The starting design was a 92-residue helical minibinder modelled against a DUF2288 domain-containing protein from Gammaproteobacteria.

Target sequence: MNDTAAELRARLNAETGPISWPELERHFARGVVVHVAPELDLVEVAARMVEDDRDSISAWMDAGQLGPATDAQARDWQTRRPDFWAVVAAPWVVIQEKSAG

Starting binder sequence: SNKKFLKKLLKELREAVENGASDKEIRKVIRKAMKKAGLSEEDFREVLEEVANGPELDEEFEDEFEELAELIAERMPRYMFMVEQFKLKRRQ

Structure prediction before any mutation:
């Protein structure tokens, strides 16, 4: 991948799209879903994953802001049926719950 | 087999580390091995997952697999999520 930092972010932004729980559930079953806390920028997180930015990823994981989706989260999502934004940072499907309203 | 592929990769990574290879150079070794085997990022994750959860992960290979997983995650942090899951599973 030879994108500039700005080109990468623009591409990831364009590739970001909505996903509902029924569709996301299939990815969760394969263990490929990574969740992003609401206070973070989904595209920026995905970009730093693609860039293999260890410091950023480690800091976010340590803060509980980034990590693999858990069974508890999946049960919550099954009940509430929220909508999500999603973007791929291979091999992961990186998601963030849409804000209410 | 997936175990055979991963054992070969571990040997290559050990040699690279012993020769003083940088993290960037080690990342290239990993990606080159994936390309030679025709593995996408998704395929590689599946290979690691299948070995981690399957019969190929016998008692003799567990330590080598953990070493491999840590070497990968150290240079490709996007795989940290899988390494964390594997370590938690081992402690059960």

All structures and binding effects described here were computed, not measured.

The binder's fifth helix lay against a largely nonpolar surface. Its Phe81 sat among target Val34, Met49, Met61, Leu66, Gly67, Pro68 and Trp92, while its Arg78 reached the target backbone and target Asp52. From the third helix, Glu41, Glu42 and Arg45 gathered around target Pro91, and from the second, Arg27 and Arg31 formed salt bridges with target Asp52. Each variant was built on, and compared with, the best design so far, called the template.

## Variant 1: F81Y

The F81Y variant's predicted affinity was lower than the template's. Phe81 had occupied a hydrophobic pocket, and with tyrosine the binder could not be placed reliably. The added hydroxyl may have been costly to bury.

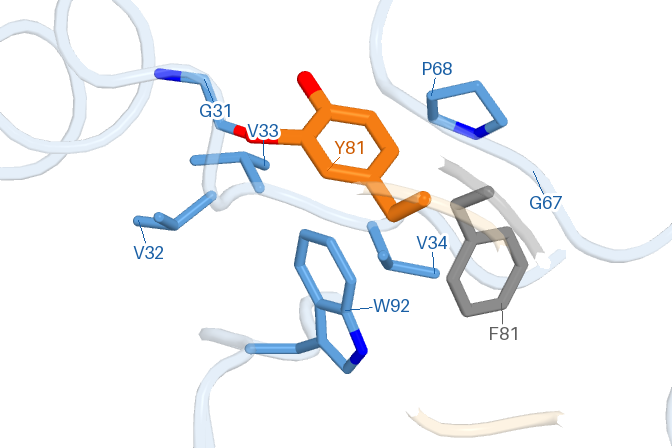
F81Y, with the old side chain in gray, the new one in orange, and target residues including Val34, Pro68 and Trp92 in blue. Throughout, dashed lines are the polar contacts of just the one model drawn; the description keeps to bonds found in a majority of the models.

## Variant 2: E41M and M76R

E41M with M76R was, by prediction, a probable wash. Arg76, in a binder loop, gained a salt bridge to target Asp52, but binder Arg31 lost its own. Met41 gave up the glutamate's packing against target Ala90 and Pro91. Gains and losses apparently cancelled.

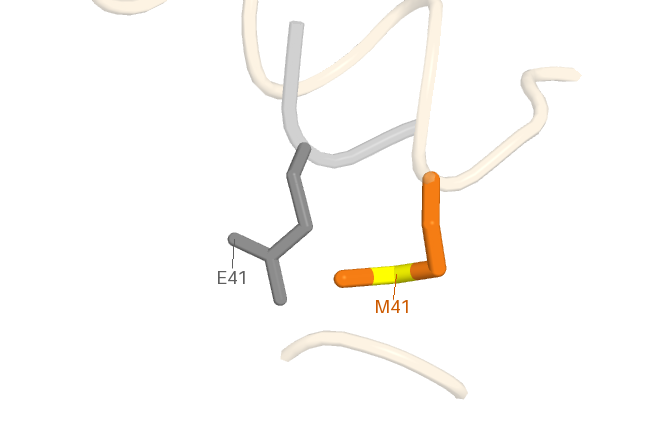
E41M, with the old binder laid onto the new pose and no target residue near enough to draw.

## Variant 3: R31Y and M80F

Binding was modelled for R31Y with M80F, and the result was a loss. Arg31 had paired with target Asp52, and Met80 had rested on target Met61. No dependable complex emerged to show which substitution was responsible.

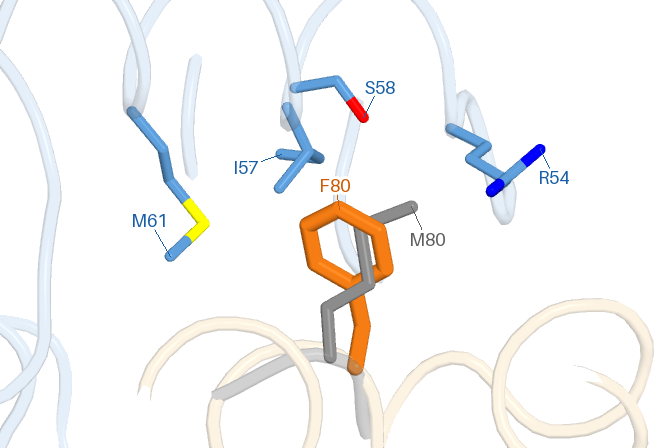
M80F beside target Arg54, Ile57, Ser58 and Met61.

## Variant 4: E41D and R78L

With E41D and R78L, expected affinity fell below the template's, and the binding geometry became uncertain. Arg78 had formed hydrogen bonds to the backbone of target Val50 and Ala90, which a leucine side chain cannot do. That was a plausible cause, although shortening Glu41 beside target Pro91 may have contributed.

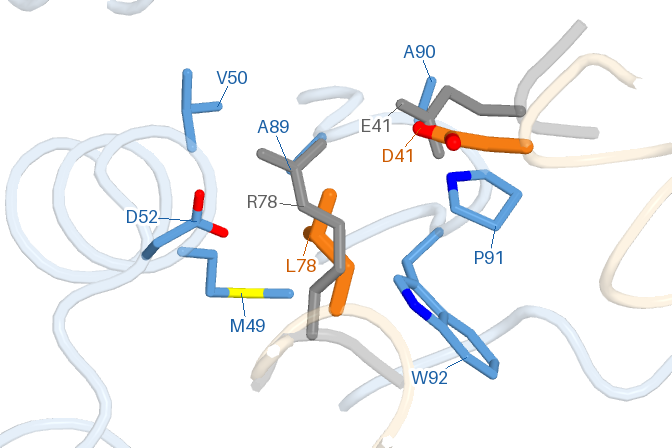
R78L and E41D with target Val50, Asp52, Ala90, Pro91 and their neighbours.

## Variant 5: Q85M

Q85M was computed to be a probable impairment. Gln85, on the fifth helix, had lain against target Pro68, and the methionine variant found no convincing placement. The two side chains are similar in size, which suggested that the polar amide mattered.

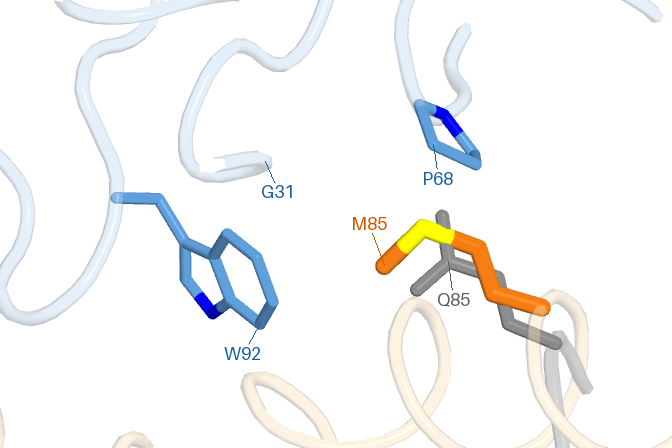
Q85M near target Gly31, Pro68 and Trp92.

## Variant 6: E49Q and M82F

For E49Q with M82F, modelled binding showed a large gain. Binder Glu49, on the third helix, had made no lasting contact, whereas Gln49 formed a hydrogen bond to the backbone of target Arg30. Phe82 packed against target Trp92 as methionine had, perhaps offering a better aromatic fit. Binder Gln85 also gained a hydrogen bond to the backbone of target Gly31, while binder Met80 and Glu84 reached target Ser58 and Pro68, respectively. Neither mutation was tested alone, and both entered the template.

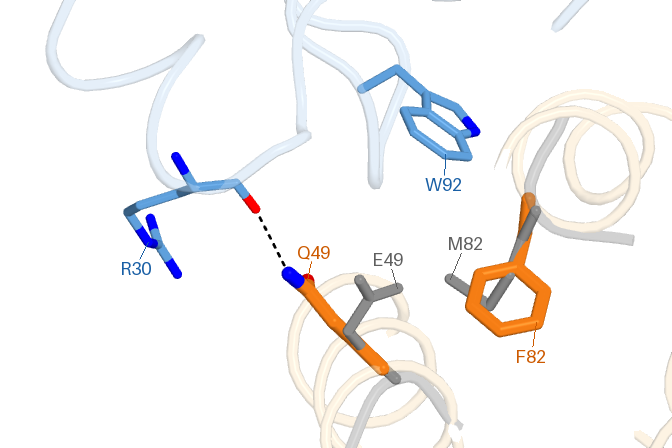
M82F and E49Q with target Arg30 and Trp92.

## Variant 7: E42L and F81K

Predicted affinity for the E42L and F81K variant was far below the new template's. Glu42 had touched target Pro91, and Phe81 had filled the hydrophobic pocket. No reliable complex remained, plausibly because burying a charged lysine there would be expensive.

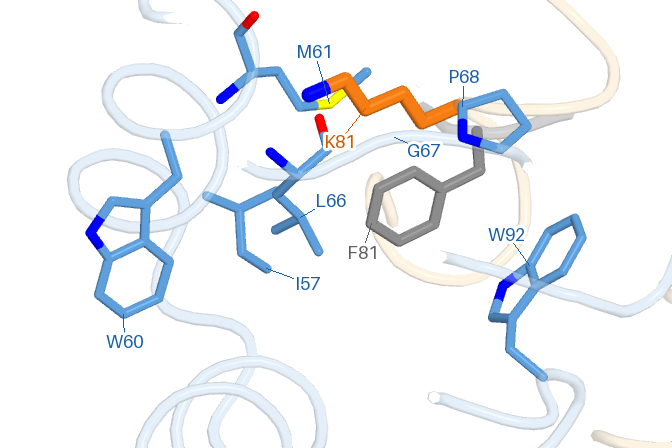
F81K laid onto the earlier design's pose, among target residues including Met61, Leu66 and Trp92.

## Variant 8: R45K and E84D

R45K with E84D came out as a large predicted impairment. Lys45 still lay against target Pro91 and Trp92 but lost target Val32, and the shorter Asp84 touched target Met61 instead of Pro68. Binder Gln49 and Gln85 lost their hydrogen bonds, and Phe82 parted from target Trp92. Two conservative mutations had seemingly unsettled the surrounding interface.

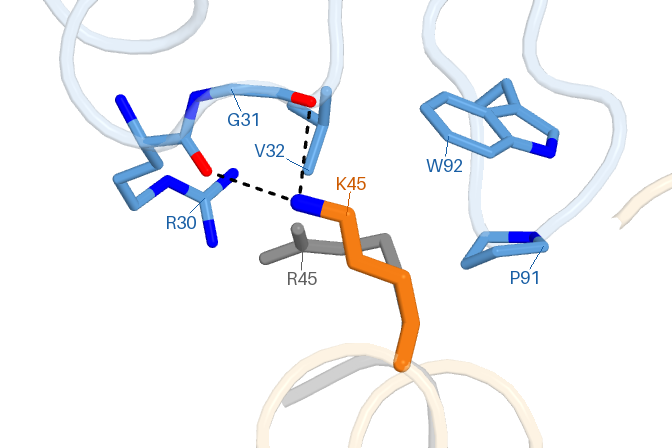
R45K with target Arg30, Gly31, Val32, Pro91 and Trp92.

## Variant 9: R45K and M80R

When binding was computed for R45K with M80R, the result was a loss. Arg80 kept methionine's packing and added a hydrogen bond to target Ser58 and a salt bridge to target Asp62, while Lys45 again lost target Val32. With several contacts gained, the interface did not readily explain the decline.

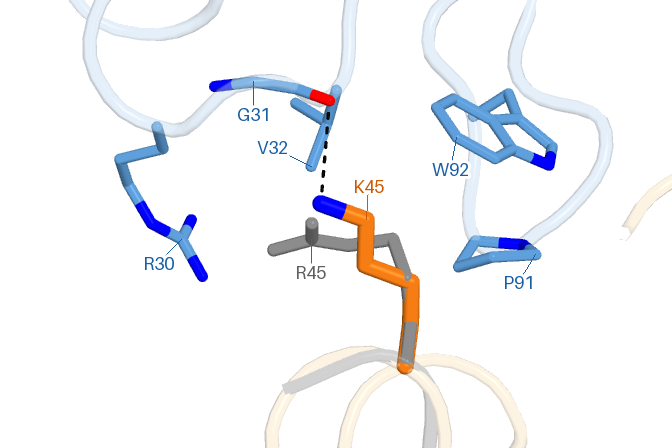
R45K beside target residues including Val32, Pro91 and Trp92.

## Variant 10: R45K and R78W

The variant carrying R45K and R78W had much lower expected affinity. In the template, Arg78 bonded to the backbone of target Met49 and Ala90 and paired with target Asp52. Bulky tryptophan may not have fitted, but the pose was uncertain and Lys45 could have shared the blame.

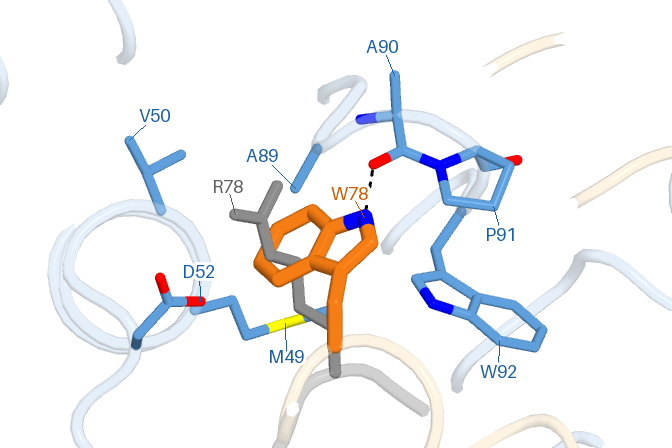
R78W among target residues including Met49, Asp52 and Ala90.

## Variant 11: E42Q and F82E

E42Q with F82E was modelled as a severe impairment, with no settled binding mode. The change beside target Pro91, at binder position 42, was chemically mild. Replacing the ring against target Trp92 with a carboxylate seemed the likelier cause.

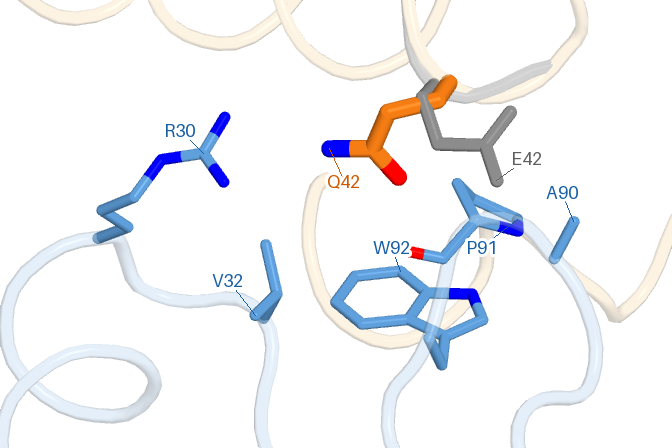
E42Q laid onto the earlier design's pose, near target Arg30, Val32, Ala90, Pro91 and Trp92.

## Variant 12: E46Y and R78L

Predicted binding for E46Y with R78L showed a large loss, and the binder could not be positioned with confidence. Glu46, on the third helix, had held no consistent contact, so suspicion again fell on removing the polar side chain at binder position 78.

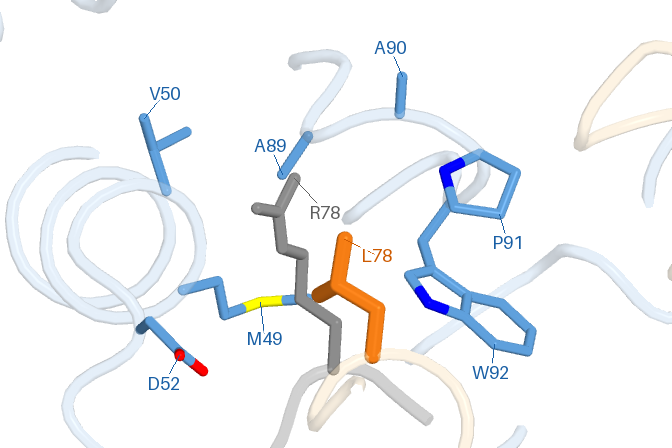
R78L with target residues including Met49, Asp52, Ala90 and Trp92.

## Variant 13: L88R

The L88R variant's computed affinity was higher than the template's. Leu88, near the end of the fifth helix, had not engaged the target steadily. Arginine reached target Pro68, packing against it and hydrogen bonding to its backbone, which presumably extended the interface. L88R was carried forward.

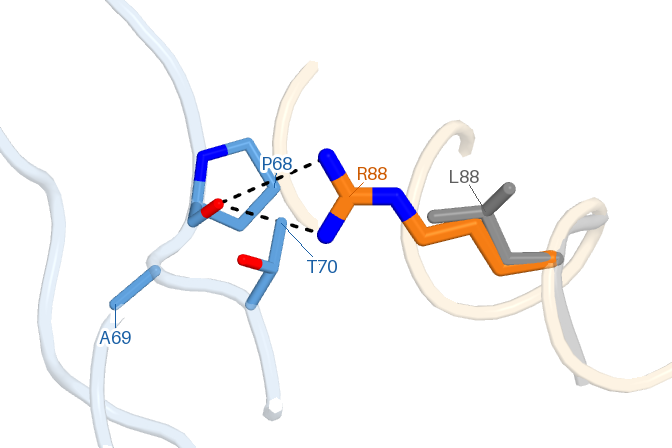
L88R beside target Pro68, Ala69 and Thr70.

## Variant 14: R45L and R78K

R45L with R78K was, by prediction, a probable improvement. Arg45 had bonded to the backbone of target Arg30 but also lain near that residue's positive charge. Leucine kept the packing against target Pro91 and Trp92 and may have relieved a repulsion that lysine would retain. Lys78 held the hydrogen bond to target Ala90 but lost those contacts that arginine had made with target Met49 and Asp52. Binder Gln49 shifted its bond to target Gly31, and binder Glu46 lost a salt bridge to target Arg30. Both mutations joined the template.

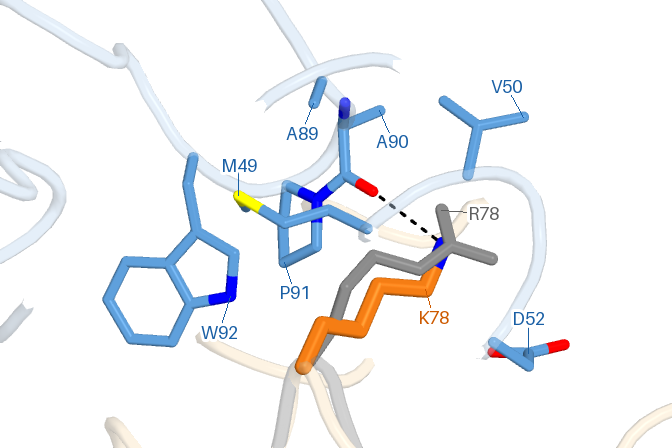
R78K with target residues including Asp52, Ala90, Pro91 and Trp92.

## Variant 15: D63E

Binding was modelled for D63E, and the result was parity with the template, which was retained. Neither acid at this fourth-helix position made a stable target contact.

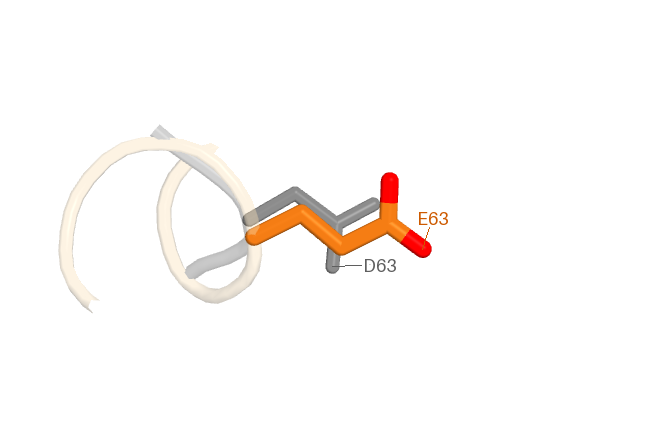
D63E, with no target residue close enough to be shown.

## Variant 16: F81Y and E84I

With F81Y and E84I, predicted affinity dropped sharply, and no trustworthy pose was found. Tyrosine alone had already been unfavourable in the pocket. Replacing Glu84, which had leaned on target Pro68, may have added to the cost.

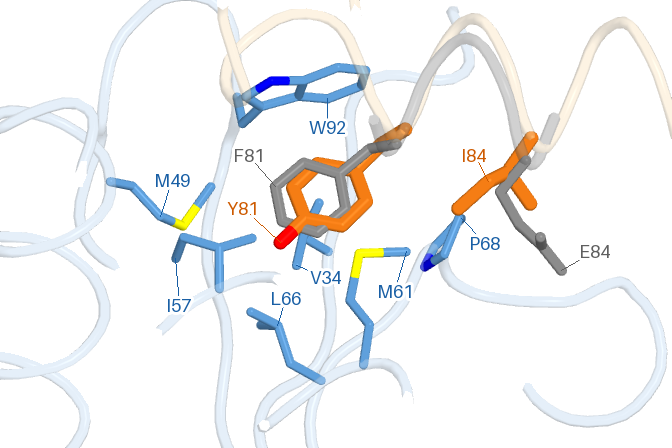
F81Y and E84I among target residues including Val34, Met61, Pro68 and Trp92.

## Variant 17: K78R

The reversion K78R was computed to be a probable wash, so lysine stayed. Arginine recovered the salt bridge to target Asp52 and the bond to target Met49 without evident benefit. Both residues bonded to the backbone of target Ala90, perhaps the more important interaction. Their equivalence pointed to R45L as the source of the gain in variant 14.

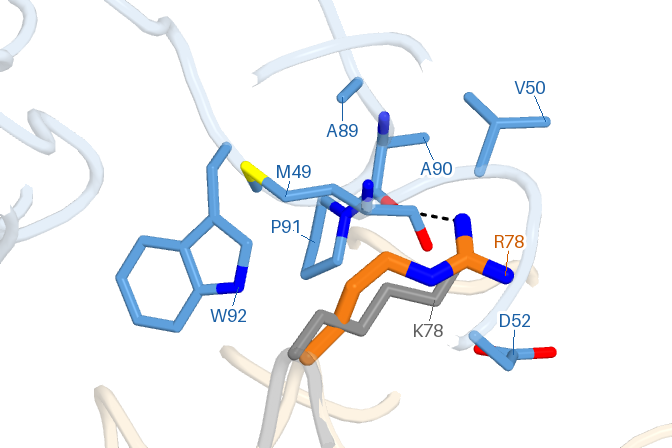
K78R near target residues including Met49, Asp52 and Ala90.

## Variant 18: R31E

For R31E, modelled binding was about level with the template, which remained unchanged. The charge reversal broke a salt bridge to target Asp52, but binder Arg27 formed one instead and may have compensated.

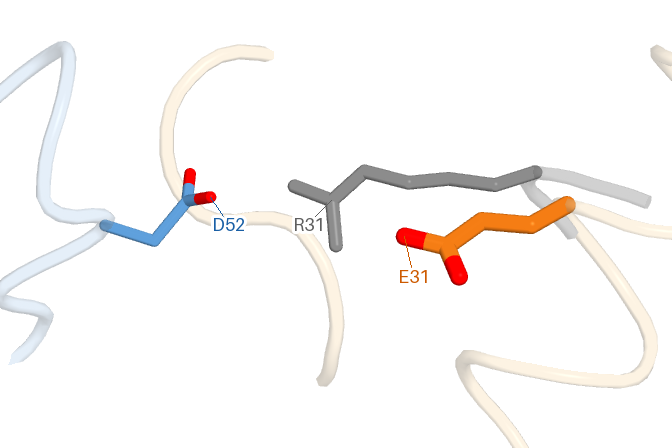
R31E with target Asp52.

## Variant 19: E42D and F81Q

Expected affinity for the E42D and F81Q variant was far lower than the template's, and its placement was unresolved. Asp42 shortened a side chain that had touched target Pro91, but the likelier cost was exchanging the pocket's aromatic ring for a smaller, polar amide.

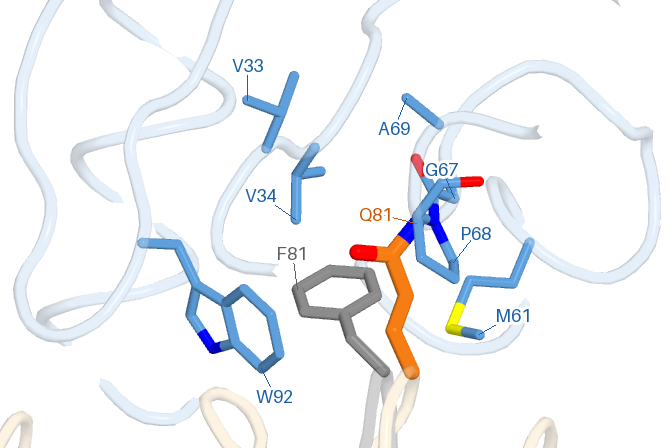
F81Q laid onto the earlier design's pose, with target residues including Val34, Met61, Pro68 and Trp92.

## The resulting design

The best design was variant 14, which carried R45L, E49Q, R78K, M82F and L88R and was predicted to bind far better than the start.

Final binder sequence: SNKKFLKKLLKELREAVENGASDKEIRKVIRKAMKKAGLSEEDFLEVLQEVANGPELDEEFEDEFEELAELIAERMPKYMFFVEQFKRKRRQ

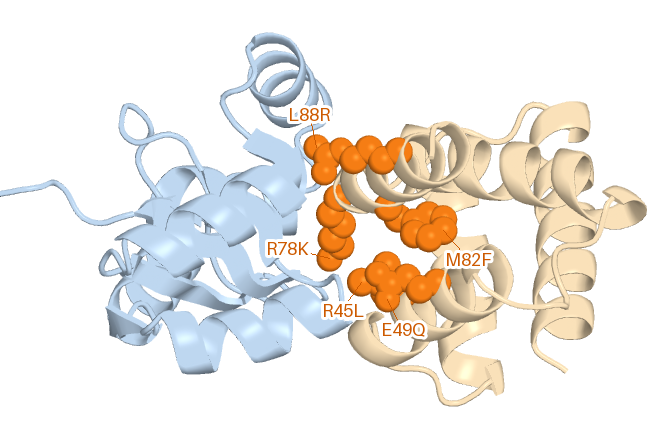
The final complex, with the target in pale blue, the binder in pale orange and side chains that differ from the start as orange spheres.

The predictions favored an aromatic core on the binder's fifth helix, with Phe81 in the hydrophobic pocket and Phe82 against target Trp92, flanked by nonpolar Leu45 against target Pro91. Around it they favored side chains able to hydrogen bond to the target backbone: lysine or arginine at binder position 78, glutamine at 49 and 85, and arginine at 88. The benefits of Gln49 and Phe82 were seen only together, and individual salt bridges to target Asp52 appeared to matter little.

The models argued against polar or charged replacements for binder Phe81, even tyrosine. On the less certain evidence of paired mutations, they also disfavored glutamate at binder position 82, leucine or tryptophan at 78, lysine at 45, and the replacements tried for Met80 and Glu84.